# Mutating a minibinder against the bacterial transcriptional repressor SmtB homolog

Target, the transcriptional repressor SmtB homolog: MSDCQRPNRPESLPPEHIPRVEELQTVSVLFKQLSDASRLRIFWLLCHCEACGTELAGIVEMTPPAVAHHLRLLRSSHLLVSRREGKEVYYRAADTAQSQALHHMIEEMVEISCPRDGRR

Starting binder: PSEKEIARLEAKKADKFLNLMVAFALFNEAATKFDDGDSSVSKKEVDRLEDELEDADKAFKKARKAVKKAKDDQ

The predicted pose of the binder on its target:
């Protein structure tokens, strides 16, 4: 309770509850991939709607080539599916465990940073 | 629910969130290696990690709902 409370010694930690260095290195690489706010915004939008690159560029106030760059990265990570309709390619988040997990992680991190009393 | 019970549920949610991040990172690494043709990763291993990711996501969602329900009942 107080700041005078003695911190735990390392030997009191359960070994199976300590993340391995290899796991944390893998998580570190993930954080680098997730560190681009524009790419996260594009992915989040595509969890909630289907859109083409031109529509996304307008919404996120970026150039079409910059949006295309992020879409290519998200697609190569298997986070998006696409379909062609006329001259446009429309994207949405893939209905996979990976995309659902990333969506939920983004929502939780936003809730931690900007708490809201609302349902989502 | 008491403040202590809510704090317990929040801690459980945080634990499940860490597990979810680890499971996501492990799956993403294995899936990328498999797609790149790395013979050290089999499709069976990718599928197993995907199942574990799904389970971790379900556990996190359950813990998140428990926290929300406890706060709503307050």
């Amino acid at each position: 309770m107080s700041d005078c409370q003695r911190p735990n010694r390392p030997e009191s930690l359960p070994p199976e509850h300590i993340p391995r260095v290899e796991e944390l290195q893998t998580v570190s690489v993930l954080f680098k991939q997730l560190s681009d706010a524009s790419r996260l915004r594009i992915f989040w939008l595509l969890c909630h709607c289907e859109a083409c690159g031109t529509e996304l560029a307008g919404i996120v106030e970026m150039t079409p080539p910059a949006v295309a760059h992020h879409l290519r990265l998200l697609r190569s990570s298997h986070l998006l599916v696409s379909r062609r309709e006329g001259k446009e390619v429309y994207y949405r988040a893939a209905d996979t465990a990976q995309s659902q997990a990333l969506h939920h992680m983004i929502e939780e991190m936003v809730e931690i940073s900007c708490p809201r009393d609302g349902r989502r | 629910p008491s403040e202590k019970e809510i704090a317990r549920l929040e801690a459980k949610k945080a634990d499940k969130f860490l597990n979810l991040m680890v499971a996501f990172a492990l799956f993403n690494e294995a899936a990328t290696k498999f797609d790149d043709g790395d013979s050290s990763v089999s499709k069976k291993e990718v599928d197993r990690l995907e199942d574990e990711l799904e389970d971790a996501d379900k556990a996190f969602k359950k813990a998140r709902k428990a926290v929300k329900k406890a706060k709503d009942d307050q």

Every structure and binding outcome here was predicted by computation, and nothing was measured.

(1) The binder mutations p.Val22Ser + p.Phe24Gly reduced predicted binding relative to the starting design, which was retained. On the binder's first helix, Val22 had touched target Glu23, while Phe24 had rested against target Leu30, Gln98, Leu102 and Met105. The candidate could not be placed reliably. Stripping a ring from that largely hydrophobic patch was a likely cause, although glycine also destabilizes helices and the serine may have contributed.

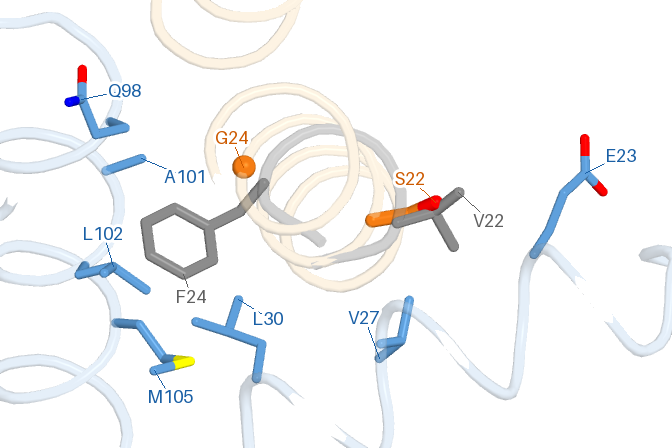
Binder p.Val22Ser + p.Phe24Gly, with old side chains in gray, new ones in orange, and target residues including Glu23, Leu30, Leu102 and Met105 in blue. Only one of the repeated predictions is pictured each time, with dashes for its possible hydrogen bonds; the text counts only contacts that most of the models share.

(2) With p.Glu29Ser + p.Lys61Leu, predicted binding was much stronger, and this became the best design so far. Binder position 29, on the first helix, only grazed target Thr26 before and after. Position 61, on the second, stayed against target His104. Leucine may have offered that ring a better nonpolar partner than lysine, but the similar contacts did not reveal which mutation mattered.

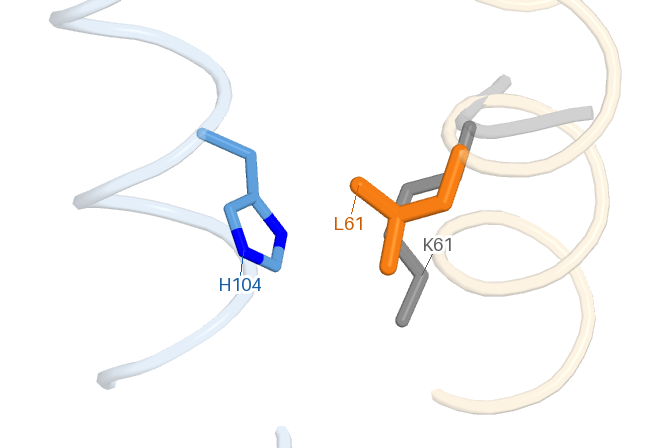
Binder p.Lys61Leu beside target His104.

(3) The mutation p.Leu26Lys left predicted binding essentially unchanged and was not kept. This first-helix leucine had no persistent partner, and lysine merely brushed target Thr26, suggesting a peripheral position that could tolerate a charge. Elsewhere, binder Val22 gained contact with target Glu23, while binder Ala25 lost target Val27.

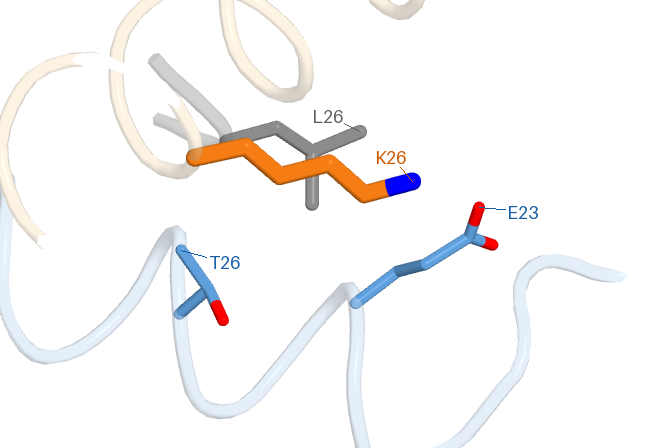
Binder p.Leu26Lys with target Glu23 and Thr26.

(4) The candidate carrying p.Asn28Met + p.Glu50Tyr came out ahead in the prediction, and both mutations were carried forward. On the first helix, Asn28 had hydrogen-bonded to target Gln98, whereas methionine lay against target Ser77, Leu79 and Gln98. On the second, Glu50 had hardly reached target Ala97, whereas tyrosine pressed against it and hydrogen-bonded to its backbone. Binder Ala25 also gained target Phe31, and binder Asp57 lost its packing against target His104. Either larger side chain could have helped by covering more surface.

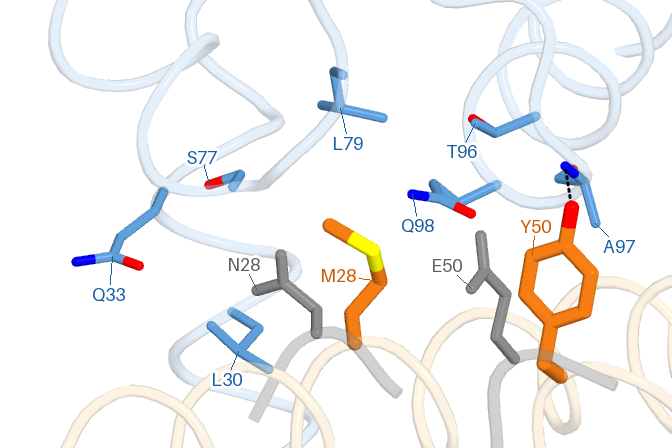
Binder p.Asn28Met + p.Glu50Tyr with target Ser77, Leu79, Ala97 and Gln98.

(5) Introducing p.Phe24Arg + p.Met28Gln made predicted binding far weaker than that of the best design so far. Binder Phe24 had been surrounded by target Phe31, Leu34, Gln98, Leu102 and Met105, and binder Met28 had reached target Leu79 and its neighbors. No dependable arrangement emerged for the candidate. Burying a charge and a polar amide against these mostly nonpolar partners was probably costly.

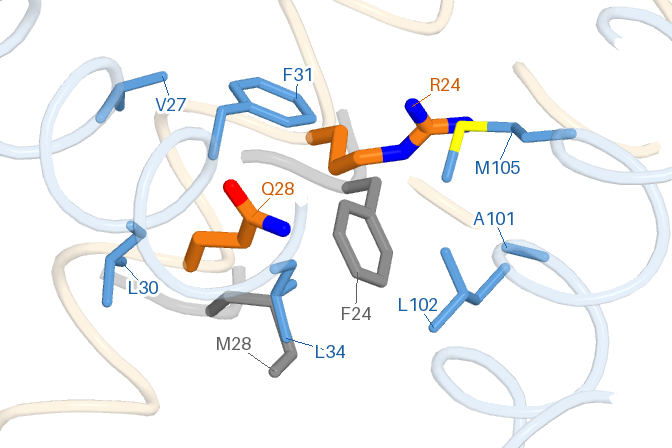
Binder p.Phe24Arg + p.Met28Gln overlaid on the earlier pose, with target Phe31, Leu34, Leu102 and Met105.

(6) The single mutation p.Leu18Lys improved predicted binding and joined the best design so far. Neither side chain at this first-helix position touched the target consistently, so direct contacts did not explain the gain. Nearby, binder Met21 gained target Leu30, binder Phe24 exchanged target Leu34 for Gln33, and binder Ala25 exchanged target Phe31 for Thr26. Binder Asp57 lost target Ala101. The interface may have settled a little differently.

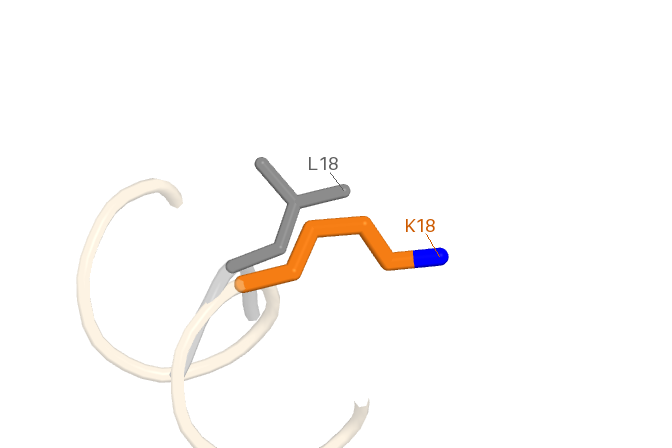
Binder p.Leu18Lys, with no target residue near enough to draw.

(7) The pair p.Phe24Trp + p.Phe60Asn was far inferior by the score and was dropped. Binder Phe24 had contacted target Gln33, Gln98, Leu102 and Met105, while Phe60, on the second helix, had covered target His104 and Glu108. The binder now sat differently: Trp24 met target Gly53, Pro64, Val67, Ala68 and Leu71 and hydrogen-bonded to target Tyr91, while Asn60 had no lasting partner. Tryptophan may have been too bulky for the original site, or the Phe60 ring may have been needed.

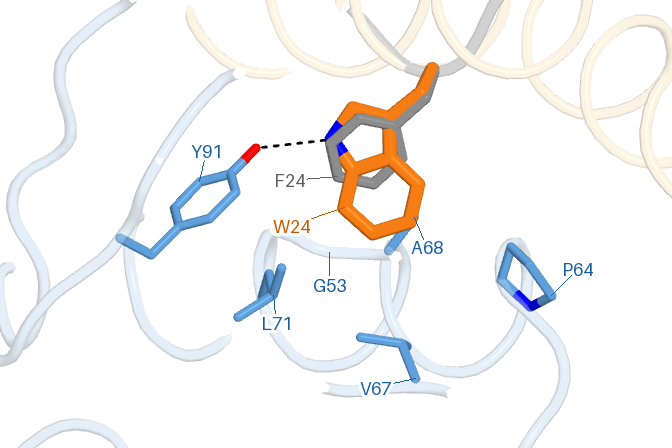
Binder p.Phe24Trp with target Pro64, Val67, Leu71 and Tyr91, the old binder overlaid on the new pose.

(8) On its own, p.Phe24Met greatly reduced predicted binding, so phenylalanine stayed. Methionine kept target Gln98 and Met105 but lost Gln33 and Leu102. Binder Met21 shifted from target Leu30 to Met109, and binder Met28 lost target Gln98. New contacts from binder Ser29 to target Thr26 and binder Asp57 to target Ala101 did not compensate. This candidate isolated position 24 and suggested that hydrophobicity alone was insufficient there: the ring's shape probably mattered too.

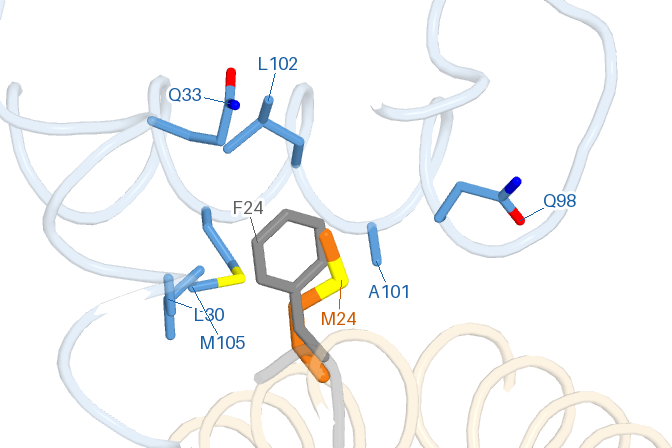
Binder p.Phe24Met among target Gln33, Gln98, Leu102 and Met105.

(9) With p.Leu61Gln + p.Arg64His, the candidate came out far behind in the prediction. On the second helix, Leu61 had leaned on target His104, and Arg64 had formed a salt bridge with target Glu107. Neither replacement held a contact, and the binder changed position. Histidine is shorter than arginine and usually neutral, while glutamine is more polar than leucine, so either could have loosened this edge.

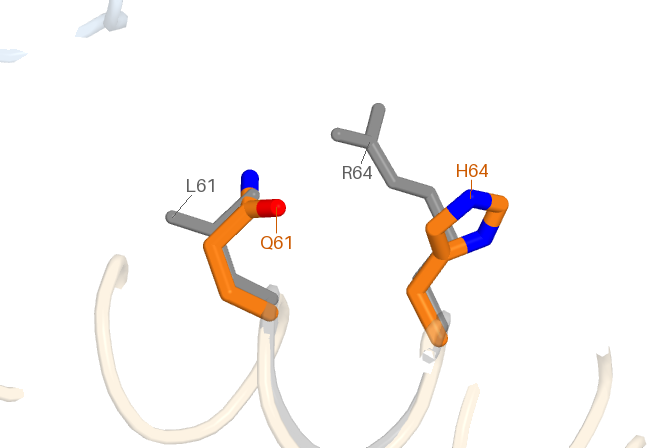
Binder p.Leu61Gln + p.Arg64His, the old binder overlaid on the new pose, with no target residue within drawing range.

(10) Predicted binding was much weaker after p.Lys13Ala + p.Glu54Lys, and neither mutation was kept. Lys13, on the first helix, had made a salt bridge with target Glu108, whereas alanine found no regular partner. Glu54, on the second, had skimmed target Ala97, whereas lysine met target Pro65 in a different binding arrangement. Losing the charge pair was a plausible cause, though its effect could not be separated from the charge reversal.

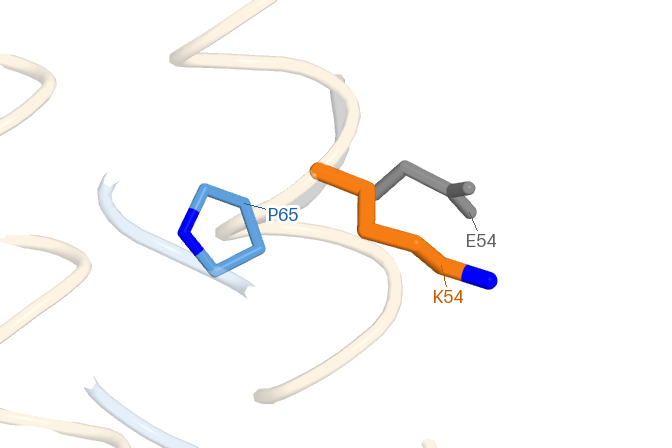
Binder p.Glu54Lys beside target Pro65, the old binder overlaid on the new pose.

(11) Combining p.Phe24Gln + p.Tyr50Phe sharply reduced predicted binding and left the binder's placement uncertain. Glutamine put a polar amide where the ring had met target Leu102 and Met105. Phenylalanine at binder position 50 lacked the hydroxyl with which tyrosine could bond to the backbone of target Ala97. Given candidate 8, the first mutation might have sufficed, so the hydroxyl's value remained unknown.

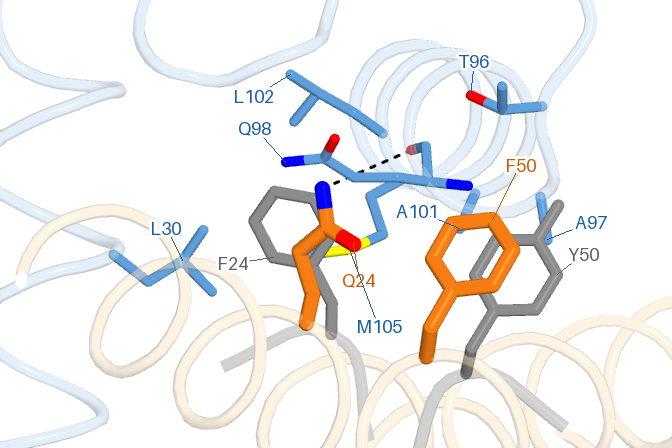
Binder p.Phe24Gln + p.Tyr50Phe with target Ala97, Gln98, Leu102 and Met105.

(12) The candidate with p.Phe24Glu + p.Asp35Glu fell far behind the best design so far in the prediction, yielding no trustworthy complex. Glutamate at position 24 would have faced the ring's hydrophobic partners, probably at a high cost in lost hydration. Asp35, farther along the first helix, had touched and hydrogen-bonded to target His78. Glutamate preserved its charge, but the extra length may have disturbed that geometry.

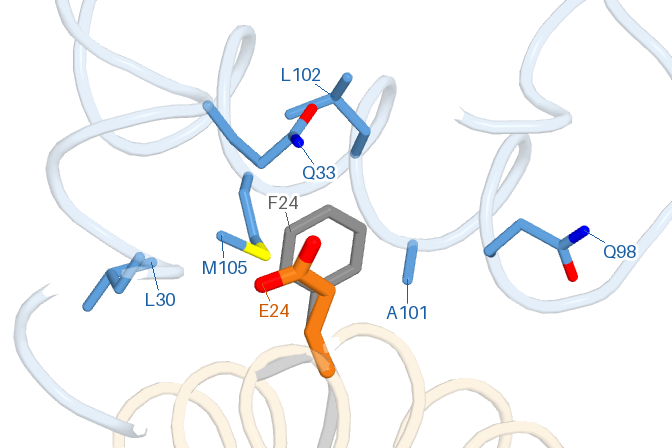
Binder p.Phe24Glu overlaid on the earlier pose, with target Gln33, Gln98, Leu102 and Met105.

(13) For p.Met21Val + p.Ala25Trp, predicted binding was weaker, and the pair was set aside. On the first helix, Met21 had spanned target Leu30 and Met105, but the shorter valine scarcely reached Met105. Ala25 had touched target Thr26, whereas tryptophan spread over target Val27, Leu30 and Phe31. Binder Phe24 lost target Gln33, and binder Leu26 lost target Thr26. The large ring may have displaced its neighbors, or simply failed to offset the loss of methionine.

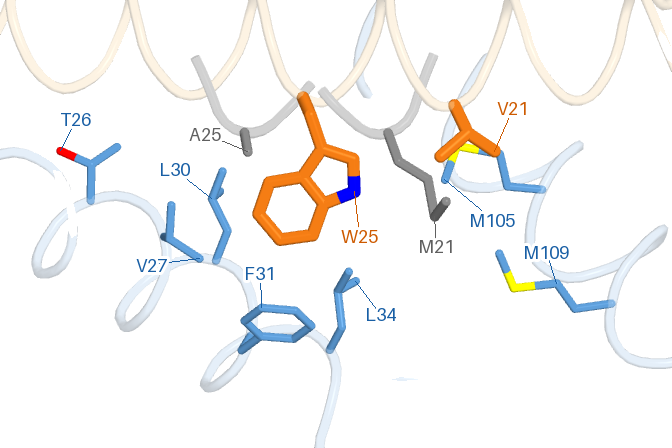
Binder p.Met21Val + p.Ala25Trp with target Thr26, Val27, Leu30, Phe31 and Met105.

(14) The combination p.Lys13Glu + p.Asp57Glu proved far inferior by the score, and its position on the target was unresolved. Binder Lys13 had paired with target Glu108, so glutamate would have replaced attraction with repulsion. Binder Asp57, on the second helix, had hydrogen-bonded to target His104, which a longer side chain might have strained. The result agreed with candidate 10 on the likely value of Lys13, although neither isolated it.

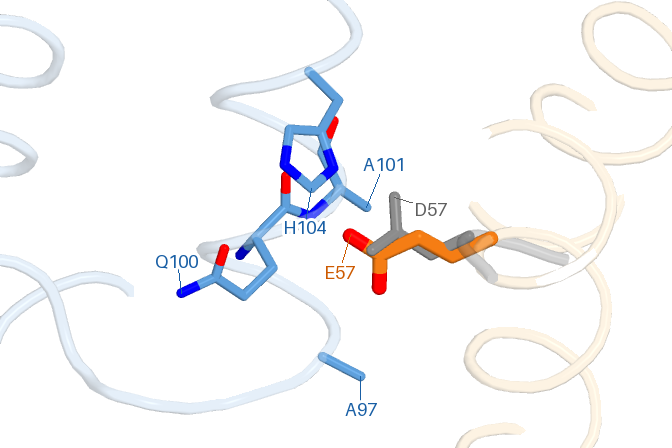
Binder p.Asp57Glu overlaid on the earlier pose, with target Gln100, Ala101 and His104.

(15) Together, p.Asp35His + p.Tyr50Gln reduced predicted binding and were not carried forward. Binder His35 still lay against target His78 but lacked aspartate's hydrogen bond. Binder Gln50 hydrogen-bonded to target Gln98, giving up tyrosine's packing and backbone bond at target Ala97. The new bond apparently did not repay the combined losses.

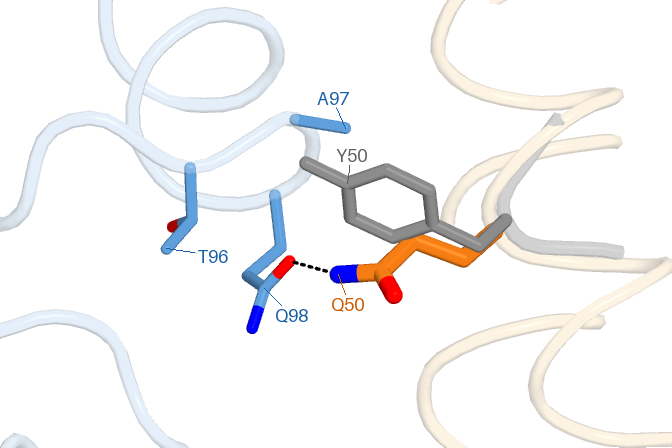
Binder p.Tyr50Gln with target Thr96, Ala97 and Gln98.

(16) After p.Met21Leu, predicted binding was about the same, and the best design so far kept its methionine. Leucine reached target Leu30 and Met105 just as methionine had. Considered alongside the valine in candidate 13, this suggested that position 21 needed nonpolar reach more than one exact shape.

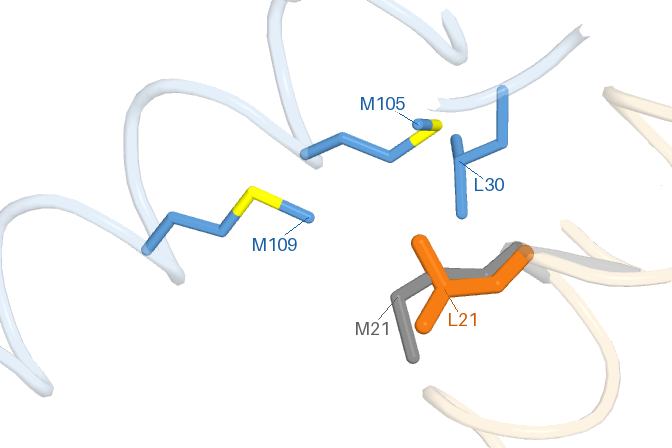
Binder p.Met21Leu with target Leu30, Met105 and Met109.

The best design overall was candidate 6, carrying p.Leu18Lys + p.Asn28Met + p.Glu29Ser + p.Glu50Tyr + p.Lys61Leu. Its predicted binding was far stronger than the starting design's, and its interface was modelled with confidence.

Final binder: PSEKEIARLEAKKADKFKNLMVAFALFMSAATKFDDGDSSVSKKEVDRLYDELEDADKAFLKARKAVKKAKDDQ

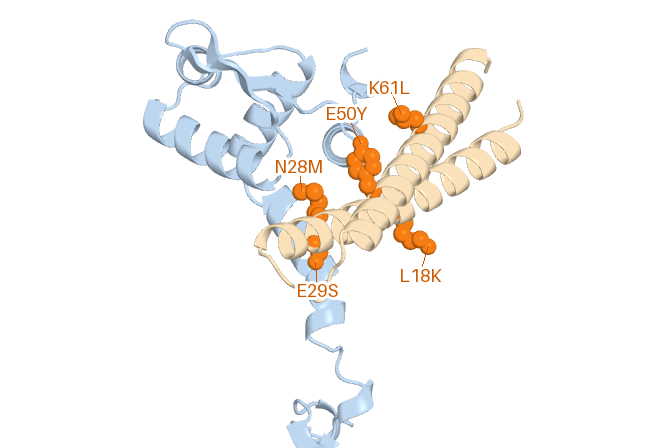
The final complex, with the target in pale blue, the binder in pale orange, and side chains that differ from the start as orange spheres.

Against this target, the predictions favored a hydrophobic face on the binder's first helix, with Phe17, Leu20, Met21 and Phe24 gathered around target Met105. Phenylalanine at position 24 was the clearest preference: every candidate replacing it fell behind, although only methionine was tried alone. Position 21 accepted methionine or leucine. Beside this core, the predictions favored binder Met28 toward target Leu79 together with binder Tyr50 at target Ala97, and binder Leu61 at target His104 together with a small serine at position 29. Lysine was preferred to leucine at position 18, outside the direct contacts.

Around the edge, the favored design matched binder Lys13 and Arg64 to target Glu108 and Glu107, and binder Asp35 and Asp57 to target His78 and His104, with binder Phe60 covering target His104 and Glu108. Evidence for these came only from paired mutations. The predictions argued against putting charged or polar groups in the core, disturbing those edge pairings, or assuming that a bulkier side chain would help merely because it touched more of the target.